# Nanobody recognition of a helix and loop surface on a copper-binding protein

A site where helices give way to loops poses a mixed chemical problem. Exposed backbone groups, acidic side chains, histidines and methionines lie close together, so a binder must cover nonpolar surface while replacing the hydrogen bonds that polar groups make with water. The target here is a bacterial four-helix bundle copper-binding protein, and the binder is a 119-residue nanobody (VHH). All structures and effects on binding are computational predictions, not measurements.

Target sequence: MTHHISAMIDSHPKPTAMVDKEKLSECIAACFECAQICGACADACLGEDMVTELATCIRTDLDCADICAATGAILSRQTGTNTDILRAVLEACRTACGVCARECEQHAHMHEHCRICAEACRRCEDACAALLATLT

Starting design: QVKLQESGGGLVQPGESLTLSCAVSVRDFSKMYLGWYRQAPGKQREMVASINPDGYLYYLDSVKGRFTVSRDNTKNTVKLQMNSLKPEDTAIYYCNAALPLNGKRLEYWGQGTQVTVSS

Structure prediction before any mutation:
Amino acid sequence: MTHHISAMIDSHPKPTAMVDKEKLSECIAACFECAQICGACADACLGEDMVTELATCIRTDLDCADICAATGAILSRQTGTNTDILRAVLEACRTACGVCARECEQHAHMHEHCRICAEACRRCEDACAALLATLT
Amino acid sequence: QVKLQESGGGLVQPGESLTLSCAVSVRDFSKMYLGWYRQAPGKQREMVASINPDGYLYYLDSVKGRFTVSRDNTKNTVKLQMNSLKPEDTAIYYCNAALPLNGKRLEYWGQGTQVTVSS
């Protein structure tokens, strides 16, 4: 995934200034992976016999999946980049990933899908923070 | 009614090993989510290790590689093998069992067994 993301960034005729290409590529990859994993984790939670205990995790997963998918799509575009919008979505995505990670971590000892989801959310949270720190 | 009885605690020197055992009196033991928690004086109870019905294992980072949790569905027991014990492992260790009921987690606790690692 990251290899093709970097290739698309490098081949773009109008590259966005003021964005670290490596951090951008990692953040795009982390966002789409997190979106898929959070959606899958929400569905896995619905299938658990303890589903009532997982209601908050399910909702948090769904919110995080939607925010990460939107963020990844916006980050994949280089033409007409609005820095205010970029900063706002990265902050929202970082926050959603942090909330989701903390919720999934509470269930990681009983449900492996929650442990996996928490790891993906922490990766995405860190990637958003790292990219956000490069914006001036 | 589910009853949990821990055994195997004691006083040991640093670097030594102990095996904790928990006998769980329940009809559907193979369906139980089983775990070990510990509580040191003045600290909150923390999870140490767990094992699910499907064999999924979870360990507290500070005990990974030193502790091993296992279950024996024929004897209705869950064990914690504790190797390379350190003074910071000193605590009361509790057996925990959980079972789904009406979409909720129903938990049961043992009385605890003391593990002391001398300094």

Numbering is sequential along each chain and follows no antibody scheme. In the starting model, the binder's second complementarity-determining region (CDR2) meets target Ala108 to Glu112, while CDR3 lies along target Asp49 to Glu53. Each step mutates the best design so far.

## The CDR2 face and the CDR3 loop

Step 1 is Y56N. In CDR2, Tyr56 hydrogen-bonds to the backbone of target Ala108 and rests against target Met110, His111 and Glu112. With Y56N installed, the nanobody is predicted to be a far inferior binder to the starting design. No reliable binding arrangement emerges, probably because asparagine has neither the reach nor the broad surface of tyrosine.

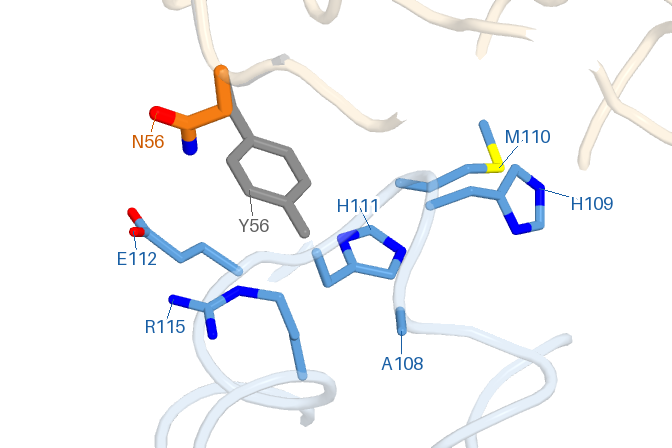
Y56N is overlaid on the earlier pose near target Ala108 to Glu112, with the old side chain gray, the new one orange and target residues blue. Throughout, dashed lines are the polar contacts of just the one model drawn; the description keeps to bonds found in a majority of the models.

Step 2, L101E, alters a CDR3 leucine that has no persistent contact with the target. The variant is annotated by prediction as strongly affinity-lowering, and its placement becomes uncertain. Direct contacts do not explain this, although added negative charge may be unwelcome near an acidic surface.

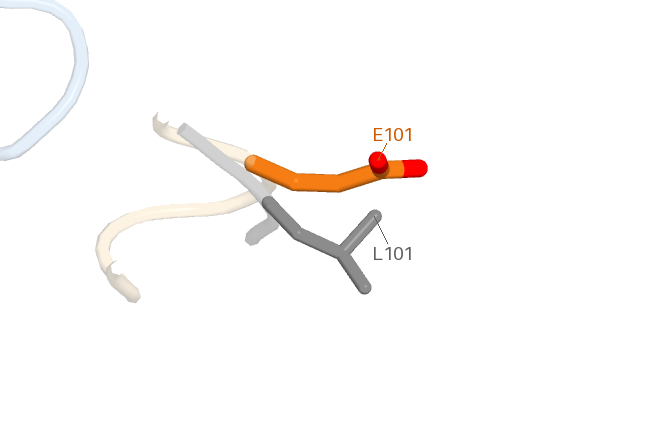
L101E is overlaid on the earlier pose, with no target residue close enough to be drawn.

Step 3, Y56H, puts a smaller ring in place of the tyrosine that reaches target Ala108 and covers Met110 to Glu112. Our model suggests that Y56H severely hinders recognition of the target. The complex is poorly defined, which implies that an aromatic ring alone cannot stand in for tyrosine's length and hydroxyl.

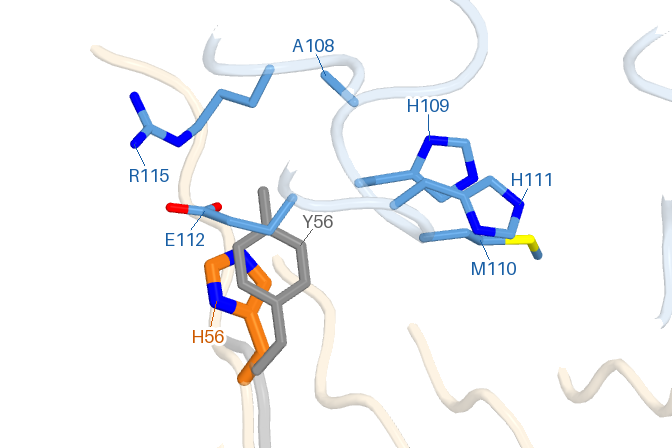
Y56H is shown with target Ala108 to Glu112 and Arg115.

Step 4, K104Y, replaces a CDR3 lysine that only grazes target Thr52 and Glu53. Versus the best design so far, K104Y is predicted to bind far worse. The variant has no dependable position on the target. Such light contacts hardly account for the loss, but the lysine's charge may complement the acidic site from a distance.

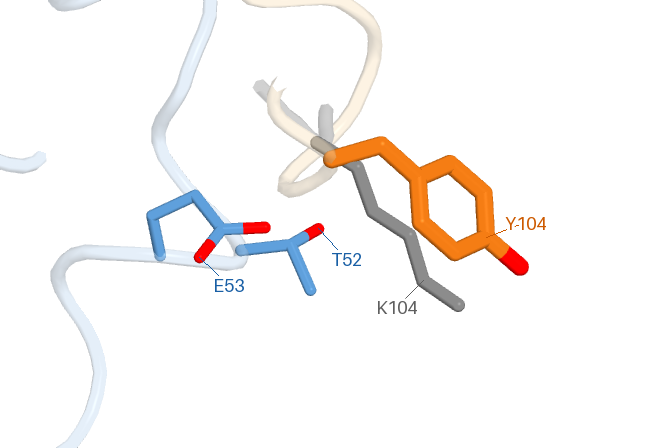
K104Y is overlaid on the earlier pose beside target Thr52 and Glu53.

## Around target His109 and Met110

Step 5, Y33F, removes the hydroxyl from a CDR1 tyrosine that lies against target Met50 and Met110. The variant's affinity is estimated to be much lower than that of the best design so far. Although the ring remains, the model cannot settle on a complex. No hydrogen bond from Tyr33 to the target is seen, so the contacts leave the hydroxyl's role unexplained.

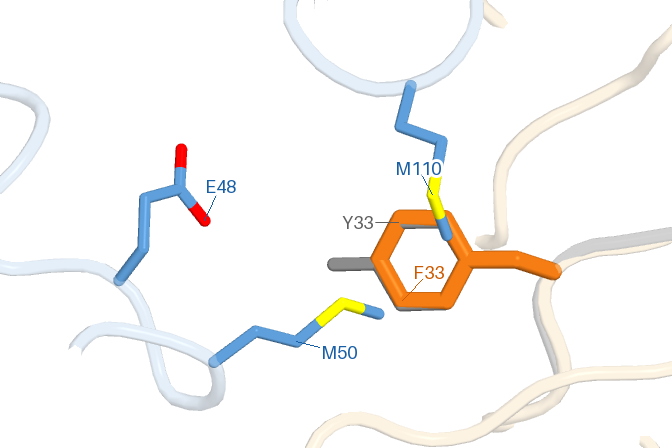
Y33F is overlaid on the earlier pose near target Glu48, Met50 and Met110.

Step 6, Y58R, exchanges a CDR2 ring that leans on target Ala108 and His109 for a long cationic side chain. With Y58R installed, the nanobody is expected to be a far inferior binder. No trustworthy contacts can be assigned. Flexible arginine may be a poor substitute for a rigid ring beside the target histidine.

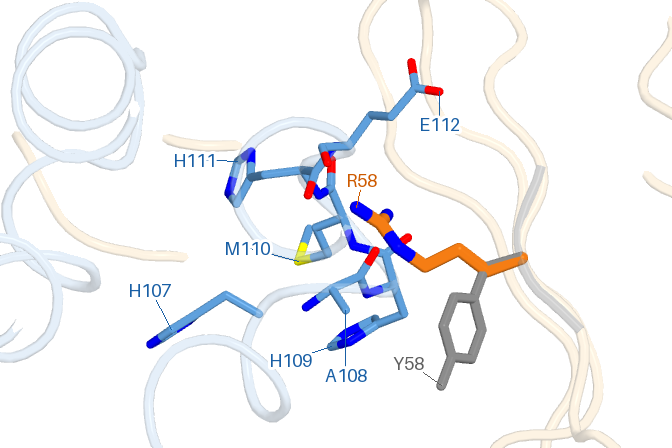
Y58R is overlaid on the earlier pose near target His107 to Glu112.

Step 7, Y56D, introduces an acid where binder Tyr56 bonds to target Ala108 and lies across Met110 to Glu112. The prediction marks this variant as strongly affinity-lowering, and it yields no clear binding mode. Repulsion from target Glu112 may contribute, but the loss of tyrosine's reach and surface better explains why asparagine, histidine and aspartate all fare badly.

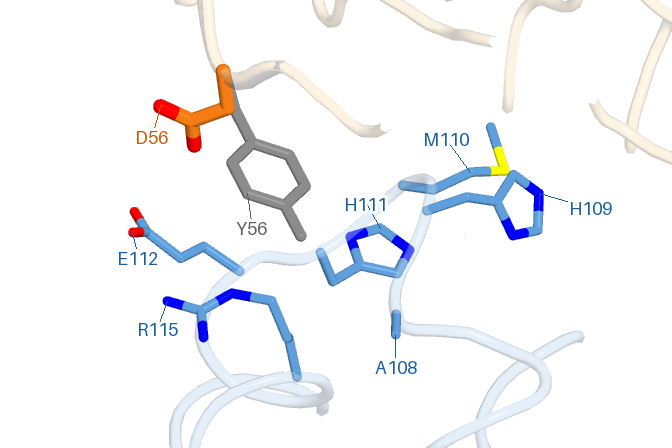
Y56D is overlaid on the earlier pose near target Ala108 to Glu112 and Arg115.

Step 8, S50T, adds a methyl group to the CDR2 serine that hydrogen-bonds to the backbone of target His109. Our model suggests that S50T greatly hinders recognition. The interface becomes uncertain even though a hydroxyl is retained. Threonine's branch may crowd its neighbors or turn that hydroxyl away from its partner.

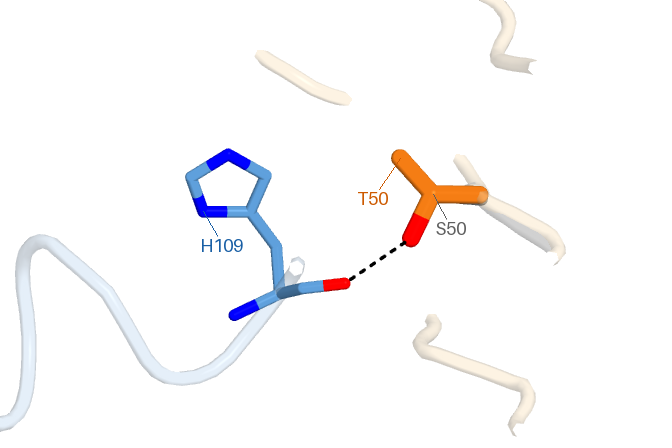
S50T is shown beside target His109.

## CDR3 along target Asp49 to Glu53

Step 9 is R105T. Binder Arg105 lies against target Met50, Glu53 and Met110, and its backbone hydrogen-bonds to that glutamate. Versus the best design so far, still the starting sequence, R105T is predicted to bind far worse. The variant cannot be placed reliably. Threonine is probably too short to span both methionines, and it also gives up the positive charge.

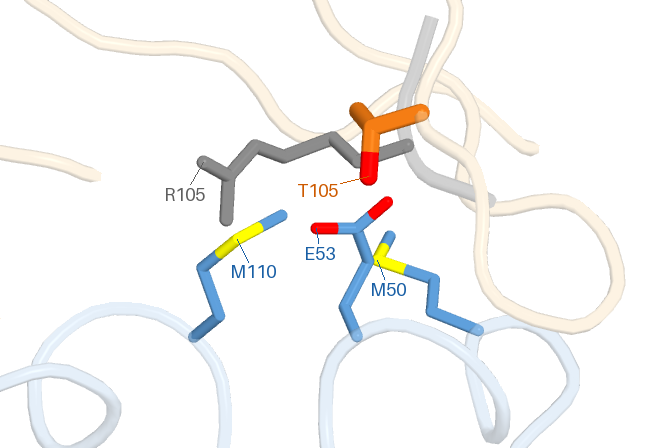
R105T is overlaid on the earlier pose near target Met50, Glu53 and Met110.

Step 10, P100G, removes a CDR3 proline ring that sits against target Asp49 and Met50. The variant's affinity is estimated to be higher than that of the best design so far, and P100G is carried forward. Gly100 only brushes those residues, but binder Gly103 gains a backbone-to-backbone hydrogen bond with target Asp49, while binder Arg105 loses its backbone bond to target Glu53. Releasing proline's constraint may let the loop align more closely with the target's main chain.

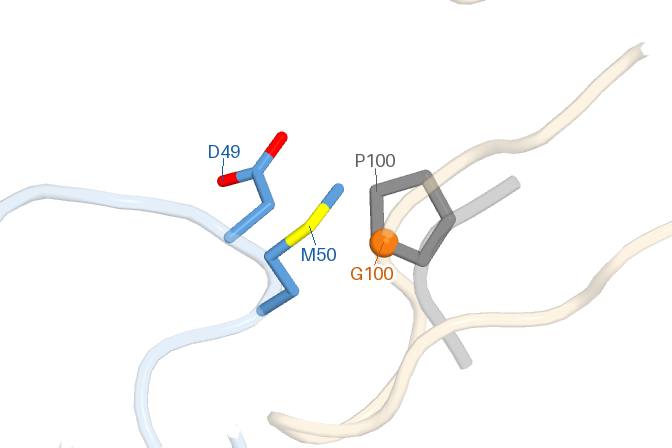
P100G is shown with target Asp49 and Met50.

Step 11 is G103K. Binder Gly103 now pairs with the backbones of target Asp49, Val51 and Thr52, and also hydrogen-bonds to the threonine's side chain. With G103K installed, the nanobody is predicted to be far inferior to the P100G design. No convincing complex forms. This close approach probably leaves no room for a side chain, or requires backbone angles that favor glycine.

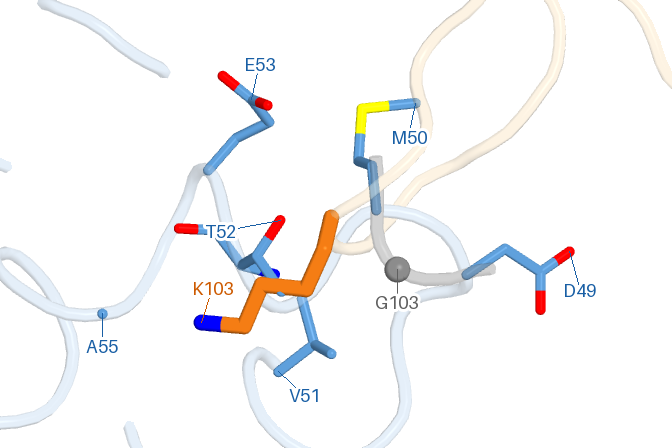
G103K is overlaid on the earlier pose near target Asp49 to Glu53 and Ala55.

## CDR2 along target Ala108 to Glu112

Step 12, N52P, replaces the CDR2 asparagine that hydrogen-bonds to the backbone of target Met110. The variant is computed to be strongly affinity-lowering, with no well-defined interface. Proline has no polar side chain to make this bond and may also distort the loop.

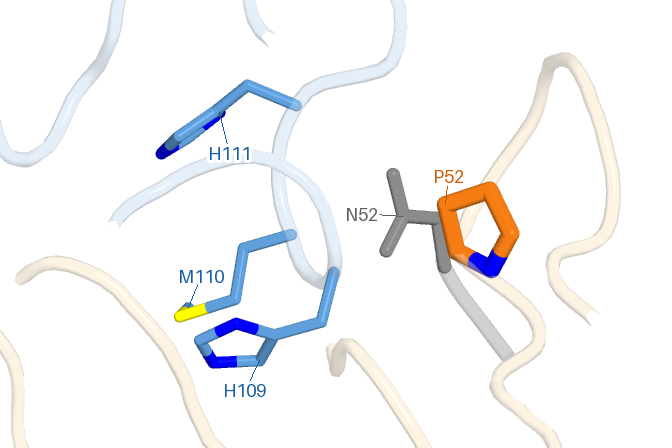
N52P is shown with target His109, Met110 and His111.

Step 13 applies Y58R to the P100G design, where binder Tyr58 still contacts target Ala108 and His109. Our model suggests that the mutation severely hinders recognition. Arg58 does touch target His109, hydrogen-bond to the Ala108 backbone and form a salt bridge with Glu112. However, binder Tyr56 loses its own bond to target Ala108, and framework Met47 of the binder loses contact with target His109. The new polar interactions apparently fail to repay the disturbance to their neighbors.

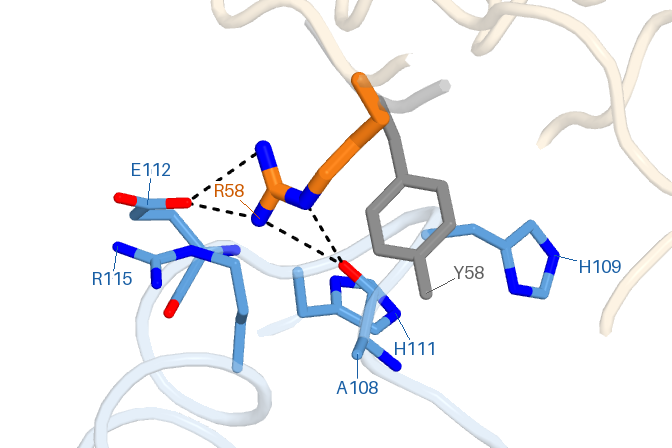
Y58R is shown with target Ala108, His109, His111, Glu112 and Arg115.

Step 14, N52K, substitutes a long amine for the amide that bonds to the target Met110 backbone. Versus the best design so far, N52K is expected to bind far worse. Its binding geometry is unresolved. Lysine can donate hydrogen bonds, but it probably overshoots a partner that lies at asparagine's reach.

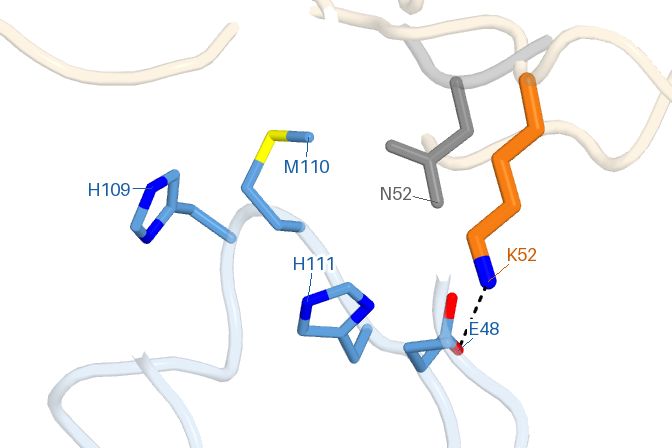
N52K is shown with target Glu48 and His109 to His111.

## Target Met50, Met110 and their flanks

Step 15 is R105K. In the P100G design, binder Arg105 touches target Met50, Glu53 and Met110. The variant's affinity is estimated to be higher than that of the best design so far, and R105K is kept alongside P100G. Lys105 preserves those contacts and restores the backbone hydrogen bond to target Glu53, while binder Tyr56 gains contact with target His109. Taken with the threonine result, this suggests a need for a long, cationic side chain, with the slimmer lysine fitting this loop more easily.

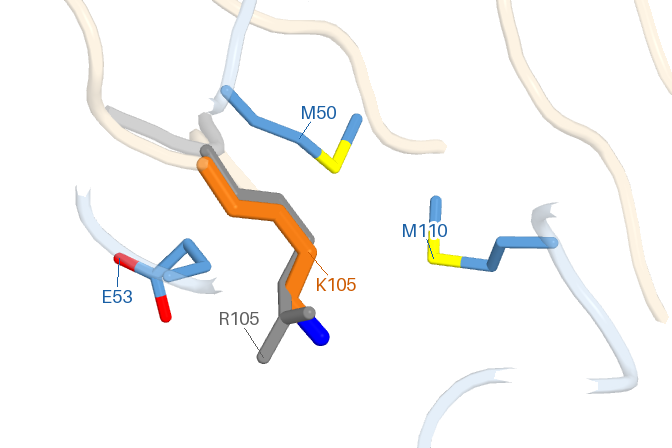
R105K is shown with target Met50, Glu53 and Met110.

Step 16 introduces G103K into the double mutant, whose Gly103 bonds through its backbone to target Asp49, Val51 and Thr52. With G103K installed, the nanobody is predicted to be a far inferior binder. It again lacks a credible position on the target, consistent with a need for glycine in either background.

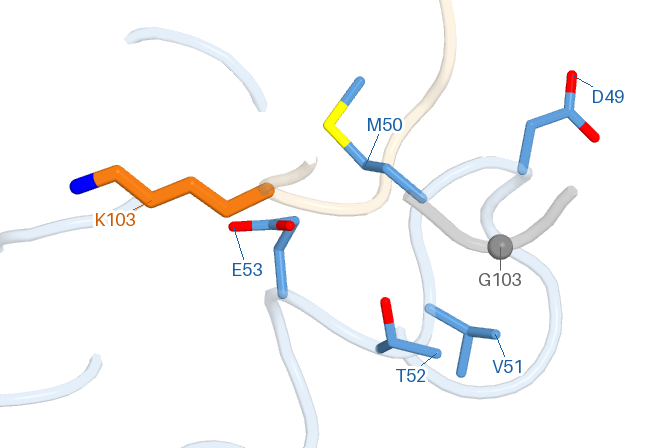
G103K is overlaid on the earlier pose near target Asp49 to Glu53.

Step 17, N52S, shortens the binder asparagine that both touches target Met110 and bonds to its backbone. The variant is annotated by prediction as strongly affinity-lowering, and its contacts cannot be defined. Serine may fall short of the backbone partner. Together, proline, lysine and serine point to a requirement for asparagine's particular length and amide geometry.

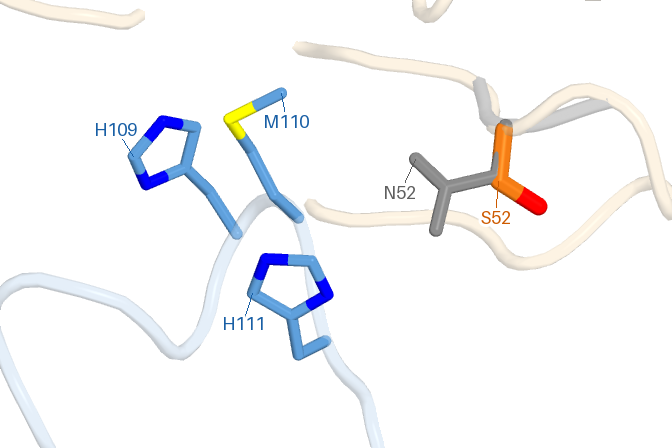
N52S is overlaid on the earlier pose near target His109 to His111.

Step 18, Y58M, places a flexible nonpolar chain where binder Tyr58 meets target Ala108 and His109. Our model suggests that Y58M greatly hinders recognition, so it is not retained. No secure binding mode is found. As with arginine, the likely deficit is the flat ring, which hydrophobicity alone does not appear to replace.

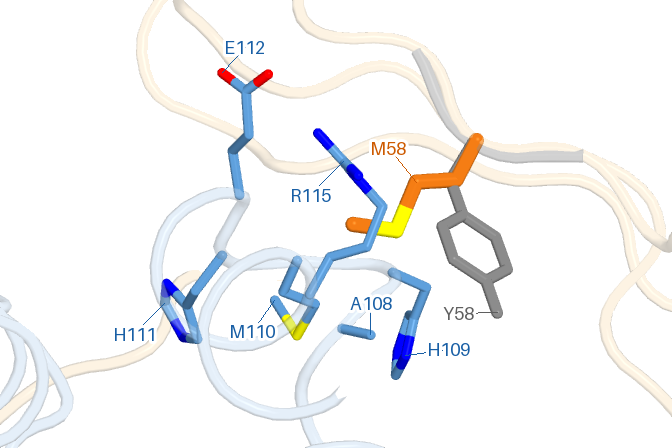
Y58M is overlaid on the earlier pose near target Ala108 to Glu112 and Arg115.

## The interface as a whole

The best design overall carries P100G and R105K. It is predicted to bind far better than the starting design, although its modelled interface is only moderately confident.

Final design: QVKLQESGGGLVQPGESLTLSCAVSVRDFSKMYLGWYRQAPGKQREMVASINPDGYLYYLDSVKGRFTVSRDNTKNTVKLQMNSLKPEDTAIYYCNAALGLNGKKLEYWGQGTQVTVSS

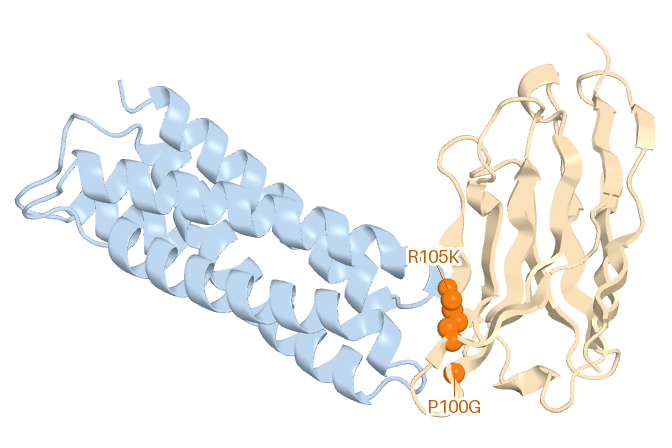
The final complex is shown with the target pale blue, the binder pale orange and the side chains that differ from the start as orange spheres.

Against target Ala108 to Glu112, the predictions favor aromatic cover combined with precisely placed hydrogen bonds to the main chain. Binder Ser50, Asn52 and Tyr56 supply those bonds through a small hydroxyl, a short amide and a long phenol, respectively. Binder Tyr58 and Met47 lie against target His109, and binder Tyr33 bridges target Met50 and Met110. Even conservative changes such as S50T and Y33F are strongly disfavored, as is trading the Tyr58 ring for a salt bridge.

Against target Asp49 to Glu53, the predictions favor a CDR3 that can bring its own backbone close, with glycine rather than proline at binder position 100 and glycine at 103. At 105 they favor a long, positive side chain, preferably lysine, that reaches both target methionines and Glu53. They argue against shortening that side chain, adding bulk at 103, placing an acid at 101 or exchanging Lys104 for tyrosine, even though the latter two positions make little or no direct contact with the target.